The surface that this binder covered on ClpS, the bacterial adapter protein of the ATP-dependent Clp protease, was made of helices and the loops beside them. The helices presented methionine, isoleucine and tryptophan among polar neighbours, while the loops offered aromatic rings, acidic side chains and exposed backbone.

The target sequence was: MPKGKPRAKPEGDVEVVTEKGTRTEKPRLWRVILHNDDYTTMEFVIEVLTSVFNKTAAEATDLMWQVHRRGACVAGVYTHEVAETKIGRVEAMAREAEFPFLATMERDE

The starting design, a helical minibinder of 87 residues, was: MEELIEALRRAAYEEGDAASVRRVLRRFAEDPSLPPELRDILRRVAERLEGPLIGSALINYVRAMAGEPIPEGVRRNAERRLRELLQ

Backbone model:
Amino acid sequence: MPKGKPRAKPEGDVEVVTEKGTRTEKPRLWRVILHNDDYTTMEFVIEVLTSVFNKTAAEATDLMWQVHRRGACVAGVYTHEVAETKIGRVEAMAREAEFPFLATMERDE
Amino acid sequence: MEELIEALRRAAYEEGDAASVRRVLRRFAEDPSLPPELRDILRRVAERLEGPLIGSALINYVRAMAGEPIPEGVRRNAERRLRELLQ
């Protein structure tokens, strides 16, 4: 159901590594997106956000409302490998709980 | 059963508080057009709920009782969550 826009901020395991000298190198970042569906329960979405994305209960509740109201939320921003790992965790949890819950990733540009 | 589903959706997702959900549950627990077993469940949930979040599992349960085609795993989850609450 479309509603107002709750605010949420992505979090992630972003590490910027610099060496002594003039060059720096940063990895490309990816946002992990959690999508609404007709069957996945509010409790499950909160469990995913707290256990996989390390949100506090309050943050997870806010993001859960975003998923419901906007159709999706950004659960966090990570390097490609970390984002893939987190999506795999969500997929495993959804499969075990038998929910059609979908997580995707896209470049954070 | 459509009225119950819509009322639960508004209470759990739009109002977002236990009092709203409980009010809906108590209202429909007295609706003679609903199956007696469902009315008993609504009454018992209203006594035990602690927040609005059970509302999404309850909606899935009511959908299943109404004969809507829902994924089997979703139905089992709803039944399990209600059983856990009502034990």

Every structure and binding outcome described here was computed, with no experimental measurement behind it.

At the start, binder Y13 in helix 1 and L53 and S56 in helix 4 gathered around target M42. Binder S56, N60 and R63 hydrogen-bonded to the target backbone at M42, Y39 and D38, respectively. Binder I70, P71 and V74 lay against target Y39, and V74 and N77 against target F99. From helix 5, binder R76 and R81 formed salt bridges with target E98 and E43. Each trial mutated the best binder so far, called the incumbent, and was judged against it.

Trial 1 combined E14R and R76K, and the modelled complex appeared far less stable than the incumbent's. Binder position 14, in helix 1, had no lasting contact with either side chain. At position 76, lysine kept the positive charge but lost the salt bridge to target E98, perhaps because it lacks arginine's reach and broad hydrogen-bonding group. Target E98 bonded to the backbone of binder G73 instead, and binder Y13 came away from target W65. The broken bridge was a plausible cause, although neither mutation was tested alone.

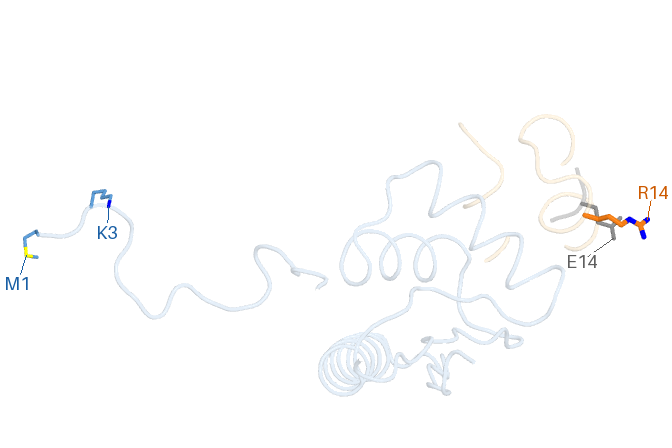
E14R is shown with target M1 and K3, with the old side chain in gray, the new one in orange and target residues in blue. Only one of the repeated predictions is pictured each time, with dashes for its possible hydrogen bonds; the text counts only contacts that most of the models share.

Trial 2 introduced I41L and P52F, and the binder was predicted to grip the target more tightly than the incumbent did. Binder position 41, in helix 3, stayed out of steady contact. Proline 52 in helix 4 had also held no contact, but phenylalanine there settled against target M42 and W65. An aromatic ring suits both a flexible methionine and a flat indole, so added nonpolar packing was the likely benefit, though a contribution from I41L could not be excluded. Both mutations were carried forward.

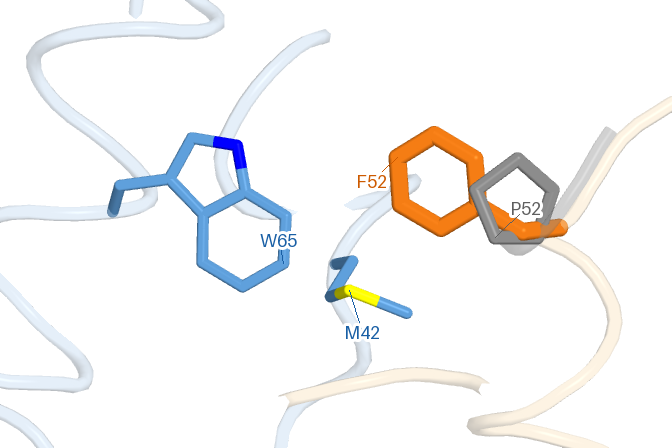
P52F is shown with target M42 and W65.

Trial 3 tested P71Y, a variant that was dropped because it was predicted to bind far worse. Binder P71 had rested against target Y39 from the loop before helix 5, and with tyrosine there the binder could not be placed reliably. Proline both stiffens a loop and fits well against aromatic rings, and either property may have been missed.

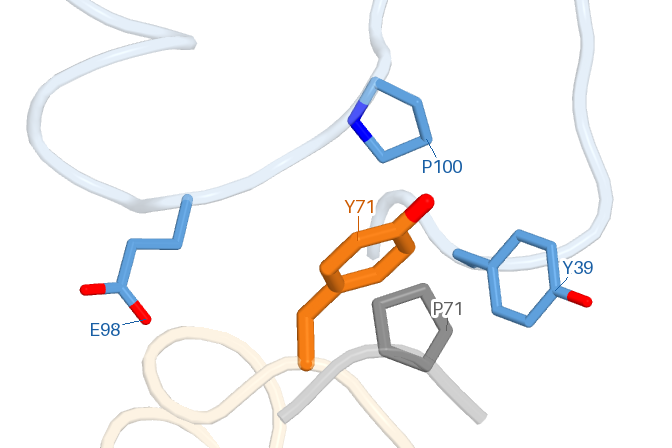
P71Y is shown with target Y39, E98 and P100.

Trial 4 made P69L, which left predicted affinity about unchanged. In the same binder loop, proline and leucine alike only grazed target Y39. Binder S56 gained packing against target M42 without evident benefit, and the incumbent stayed. Compared with P71, this proline seemed to matter less, in keeping with its place at the edge of the interface.

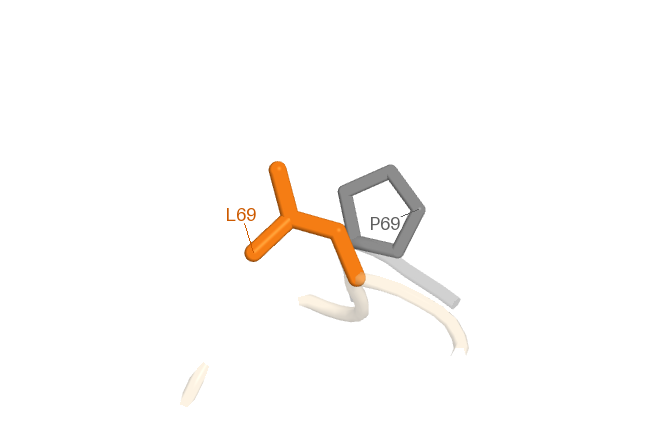
P69L is shown with no target residue near enough to draw.

Trial 5 paired G16I with S56N, and the computed complex looked far less stable than the incumbent's. Binder G16, in a loop, had just brushed target W65, whereas S56 had sat against target T41 and bonded to the backbone of M42. The variant had no trustworthy bound arrangement. Serine's short hydroxyl side chain lets a helix approach another backbone closely, and asparagine may have been too large, though replacing a flexible loop glycine could also have hurt.

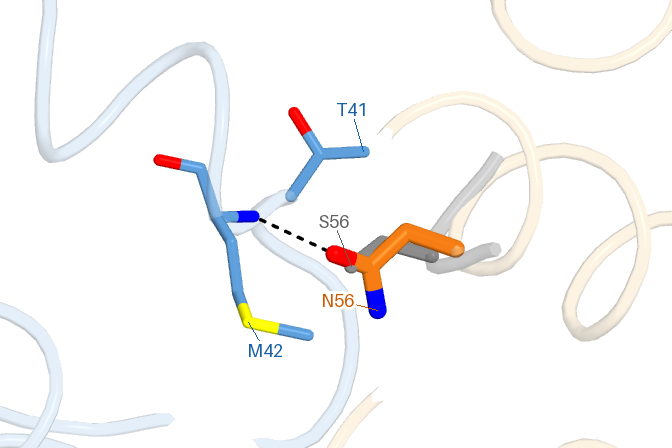
S56N is shown with target T41 and M42.

Trial 6 brought in Y13R and E84R, after which the binder was expected to hold the target far more loosely. Binder Y13 had lain against target M42 and H68. The variant docked differently, with R13 forming a backbone hydrogen bond with target H80, a salt bridge with E91 and packing against M105. Binder position 84, in helix 5, made no steady contact before or after. The tyrosine may have helped fix the original orientation, and the new contacts were no sign of a better complex.

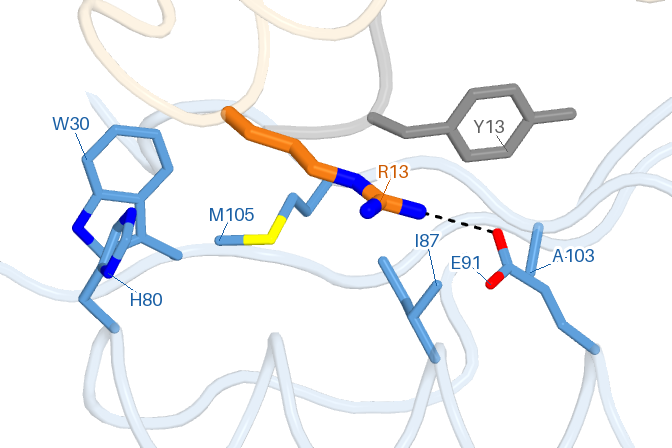
Y13R is shown with target W30, H80, I87, E91, A103 and M105, with the old binder laid onto the new pose.

Trial 7 combined F52R, L53H and N60K, and the variant was set aside with far worse predicted binding. In helix 4, binder F52 had covered target M42 and W65, L53 had met target M42, E43 and I46, and N60 had bonded to the backbone of target Y39. No dependable placement emerged afterwards. Putting charged or polar groups against a largely nonpolar patch probably carried a cost, since they must give up water to be buried, but the three effects could not be separated.

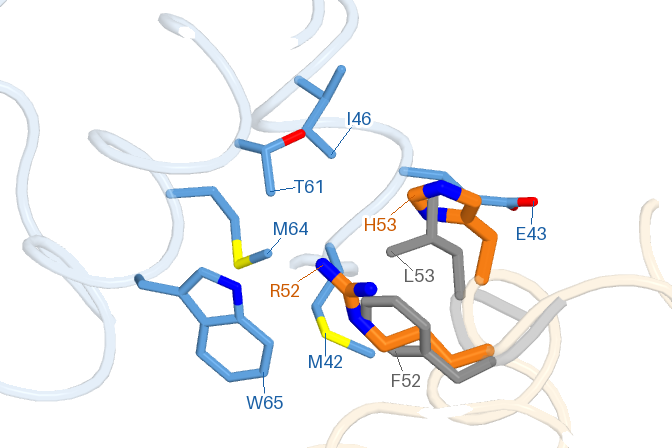
L53H and F52R are shown with target M42, E43, I46, T61, M64 and W65, with the variant laid onto the earlier design's pose.

Trial 8 made F52M alone, which sharply lowered predicted affinity. Methionine still lay against target M42 and W65, so the contacts did not explain the loss. One possibility was that a rigid, flat ring filled this site better than a flexible chain, even a nonpolar one.

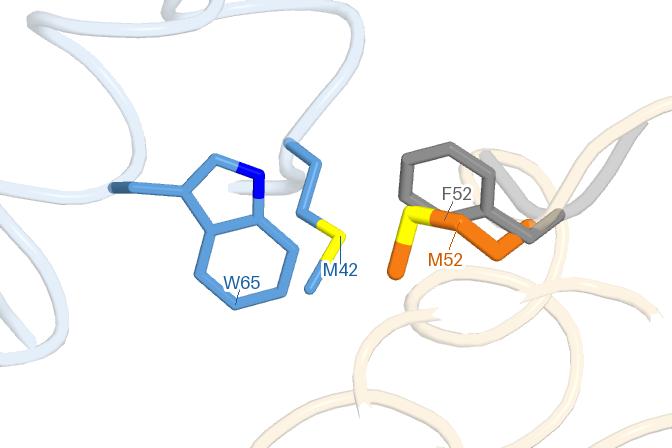
F52M is shown with target M42 and W65.

Trial 9 carried A12V, A57N and R81A, and the modelled complex appeared much less stable than the incumbent's. In helix 1, binder A12 had only skimmed target M42 and W65, while valine packed against M42. In helix 4, A57 had lightly touched target T41, and asparagine lightly touched T41 and E43. Shortening binder R81 removed both its packing and its salt bridge with target E43. That loss was a natural suspect, but the outcome belonged to the mutations as a group.

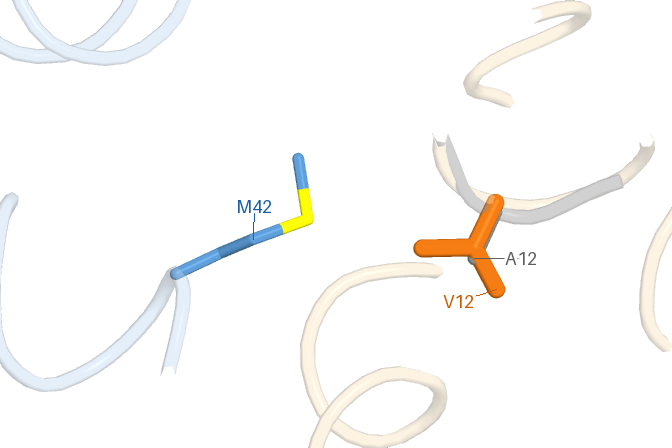
A12V is shown with target M42.

Trial 10 introduced G73A, and the predicted grip became far looser than the incumbent's. Binder G73, in helix 5, had scarcely reached target A97 and E98. Alanine pressed against E98, and binder S56 gained packing on target M42, so contacts were added even as the design fared worse. The methyl group may have crowded the glutamate that partnered binder R76, although the contacts did not establish this.

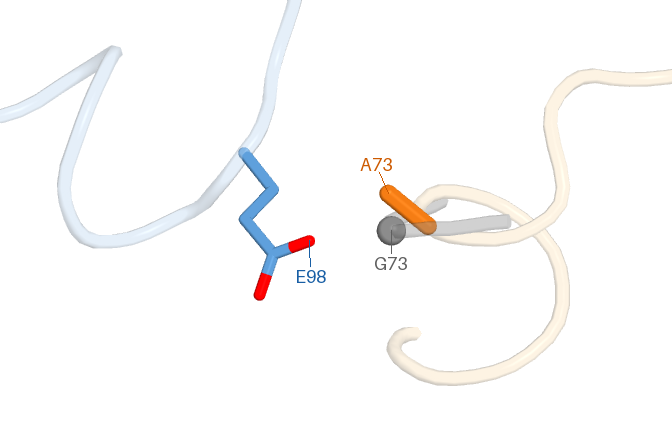
G73A is shown with target E98.

Trial 11 joined S56M to R63K, and the variant was discarded as a far weaker binder in the prediction. Binder S56 had bonded to the backbone of target M42 beside T41, and R63 had bonded to the backbone of target D38 while leaning on Y39. The variant's position on the target was uncertain. Methionine is bulkier than serine and has no hydroxyl, and lysine is shorter than arginine, so either could have disturbed the bonds along helix 4.

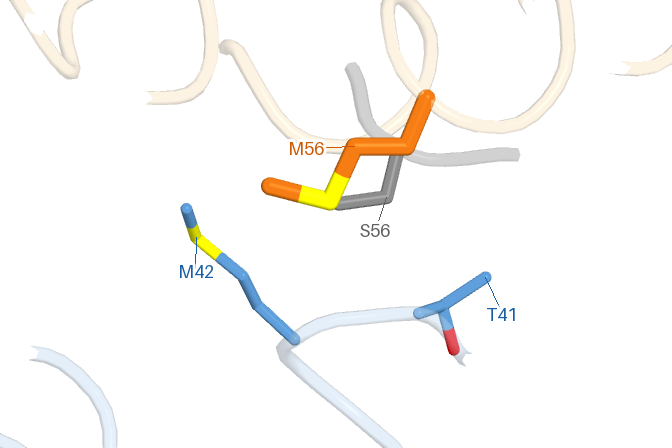
S56M is shown with target T41 and M42.

Trial 12 made A12V by itself, which raised predicted affinity. Valine turned a glancing approach to target M42 and W65 into packing against M42, and binder S56 also closed onto that methionine. The small branched side chain probably filled spare room beside a nonpolar group. Because trial 9 had started from the same incumbent, its loss now pointed to A57N, R81A or both, which had masked a useful mutation. A12V was carried forward.

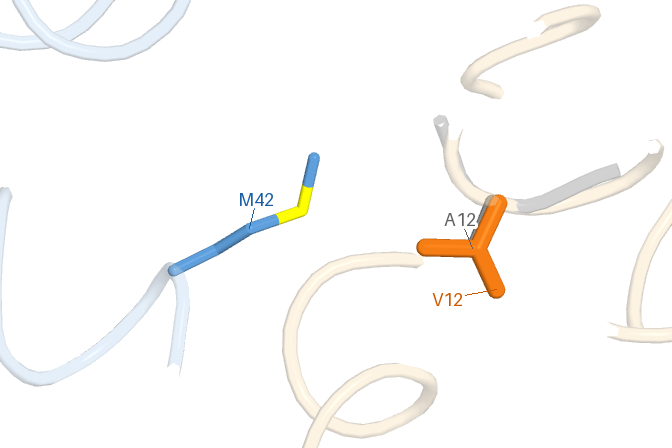
A12V is shown beside target M42.

Trial 13 combined N77R and R80E, and the computed complex seemed far less stable than the new incumbent's. In helix 5, binder N77 had bonded to the backbone of target A97 and rested on F99. Arginine lay against both but lost the hydrogen bond. Binder R80 had grazed target A97, and glutamate there made no lasting contact. A negative charge near the acidic target residues E96 and E98 might have added to the cost.

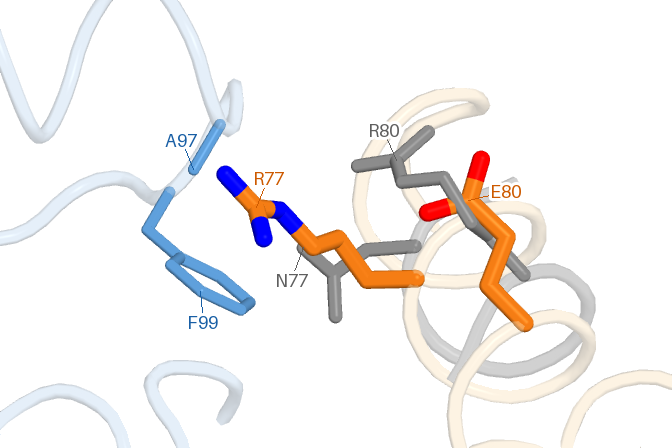
N77R and R80E are shown with target A97 and F99.

Trial 14 isolated N77R, and the binder was again predicted to grip far more loosely than the incumbent. Arginine once more packed against target A97 and F99 without the backbone bond, so R80E was not needed for a large loss. Asparagine's short amide apparently sat at a bonding distance that the longer side chain could not reproduce.

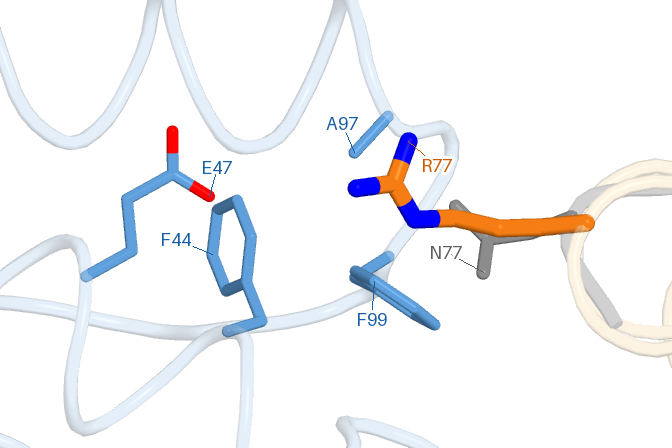
N77R is shown with target F44, E47, A97 and F99.

Trial 15 tested S56T, R63K and R81H, and the variant was dropped for far worse computed binding. The original binder residues had supplied hydrogen bonds to the target backbone at M42 and D38 and the salt bridge to target E43. No reliable docking was found for the variant. Though these mutations looked conservative, threonine adds a branch, lysine has a smaller charged group, and histidine is short and usually neutral. Any of them might have been responsible.

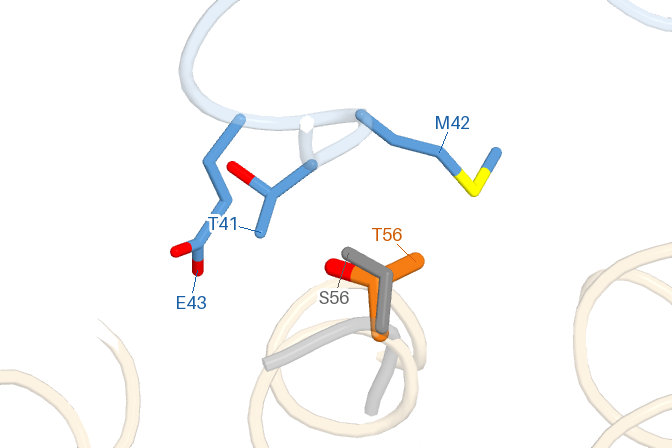
S56T is shown with target T41, M42 and E43.

Trial 16 made G51D, M65A and L85F, which together raised predicted affinity. These binder positions lay in the loop before helix 4, in helix 4 and in helix 5, respectively, and none held a steady target contact before or after. The contacts therefore offered no explanation, and an effect on the binder's own fold was only a conjecture. All three were carried forward, with no single one credited.

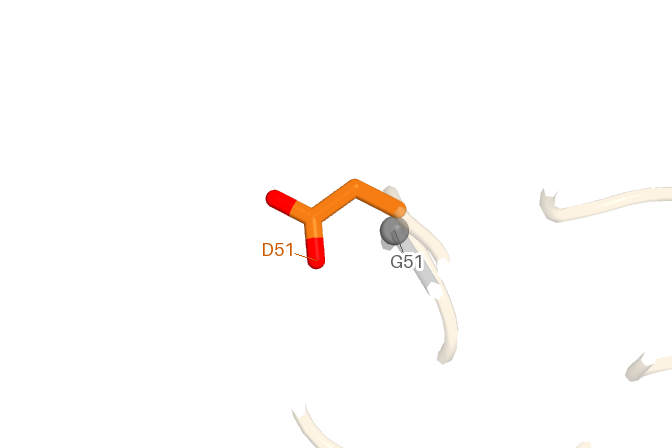
G51D is shown with no target residue close enough to draw.

Trial 17 carried Y13V, F52L and R81T, and the modelled complex appeared far less stable than the incumbent's. Binder position 13 exchanged its packing on target M42 and H68 for a backbone hydrogen bond with target R69. Leucine 52 kept target W65 but lost M42, and threonine 81 barely reached target E43, giving up the salt bridge. Binder L53 and S56 also stopped packing against target M42, and binder N77 lost its bond to target A97, although binder V74 gained contact with target F99. The smaller side chains together seemed to have undone much of the enclosure around the methionine.

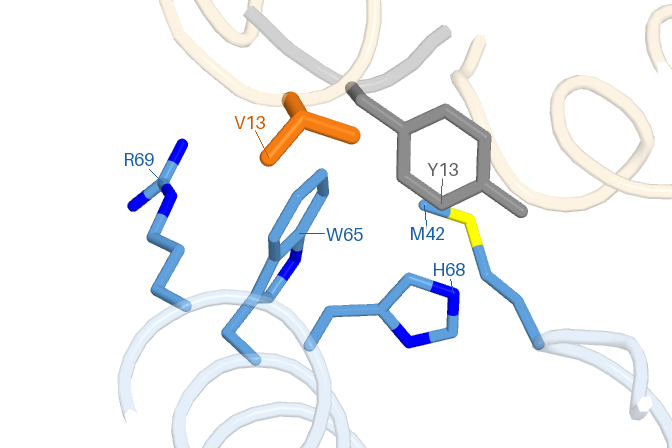
Y13V is shown with target M42, W65, H68 and R69.

Trial 18 introduced R76Y, and the binder was expected to hold on far more loosely than the incumbent. Binder R76 had formed a salt bridge with target E98, and the tyrosine variant could not be positioned with confidence. Together with trial 1, where lysine failed to keep the bridge, this suggested that the site favored arginine's combination of charge and shape.

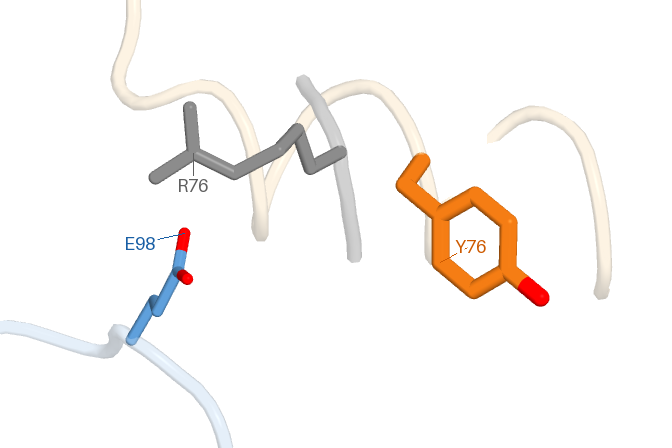
R76Y is shown with target E98.

The best design overall came from trial 16 and carried A12V, I41L, G51D, P52F, M65A and L85F. It was predicted to bind far better than the start, and its interface was modelled with confidence.

Its sequence was: MEELIEALRRAVYEEGDAASVRRVLRRFAEDPSLPPELRDLLRRVAERLEDFLIGSALINYVRAAAGEPIPEGVRRNAERRLREFLQ

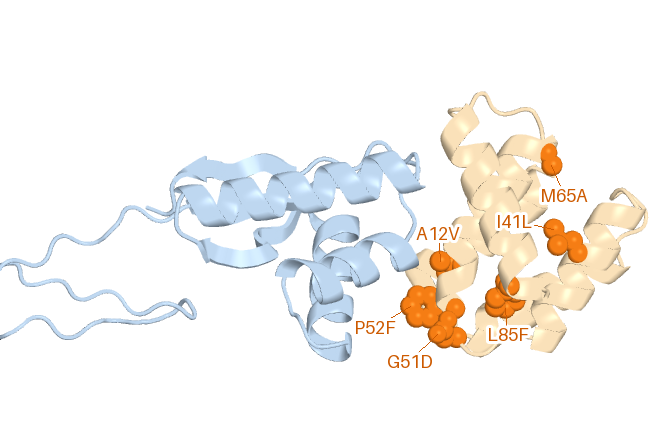
The whole final complex is shown with the target in pale blue, the binder in pale orange and the side chains that differ from the start as orange spheres.

The predictions favored a binder that surrounded target M42 with nonpolar surface: valine at 12, leucine at 53, and aromatic rings at 13 and 52 that also reached target H68 and W65, respectively. They favored keeping the polar side chains that fitted the target backbone, namely binder S56, N60, R63 and N77, with the clearest evidence for N77 because it was mutated alone. Binder I70, P71 and V74 covered target Y39, and glycine was preferred to alanine at 73. Arginines suited the acidic residues, with binder R76 and R80 paired to target E98 and binder R81 to target E43 in the final model. The changes to avoid, on these predictions, were polar or smaller replacements around target M42, extra bulk at binder positions 71, 73, 77 and probably 56, and swaps that kept a side chain's general character while giving up its shape or reach.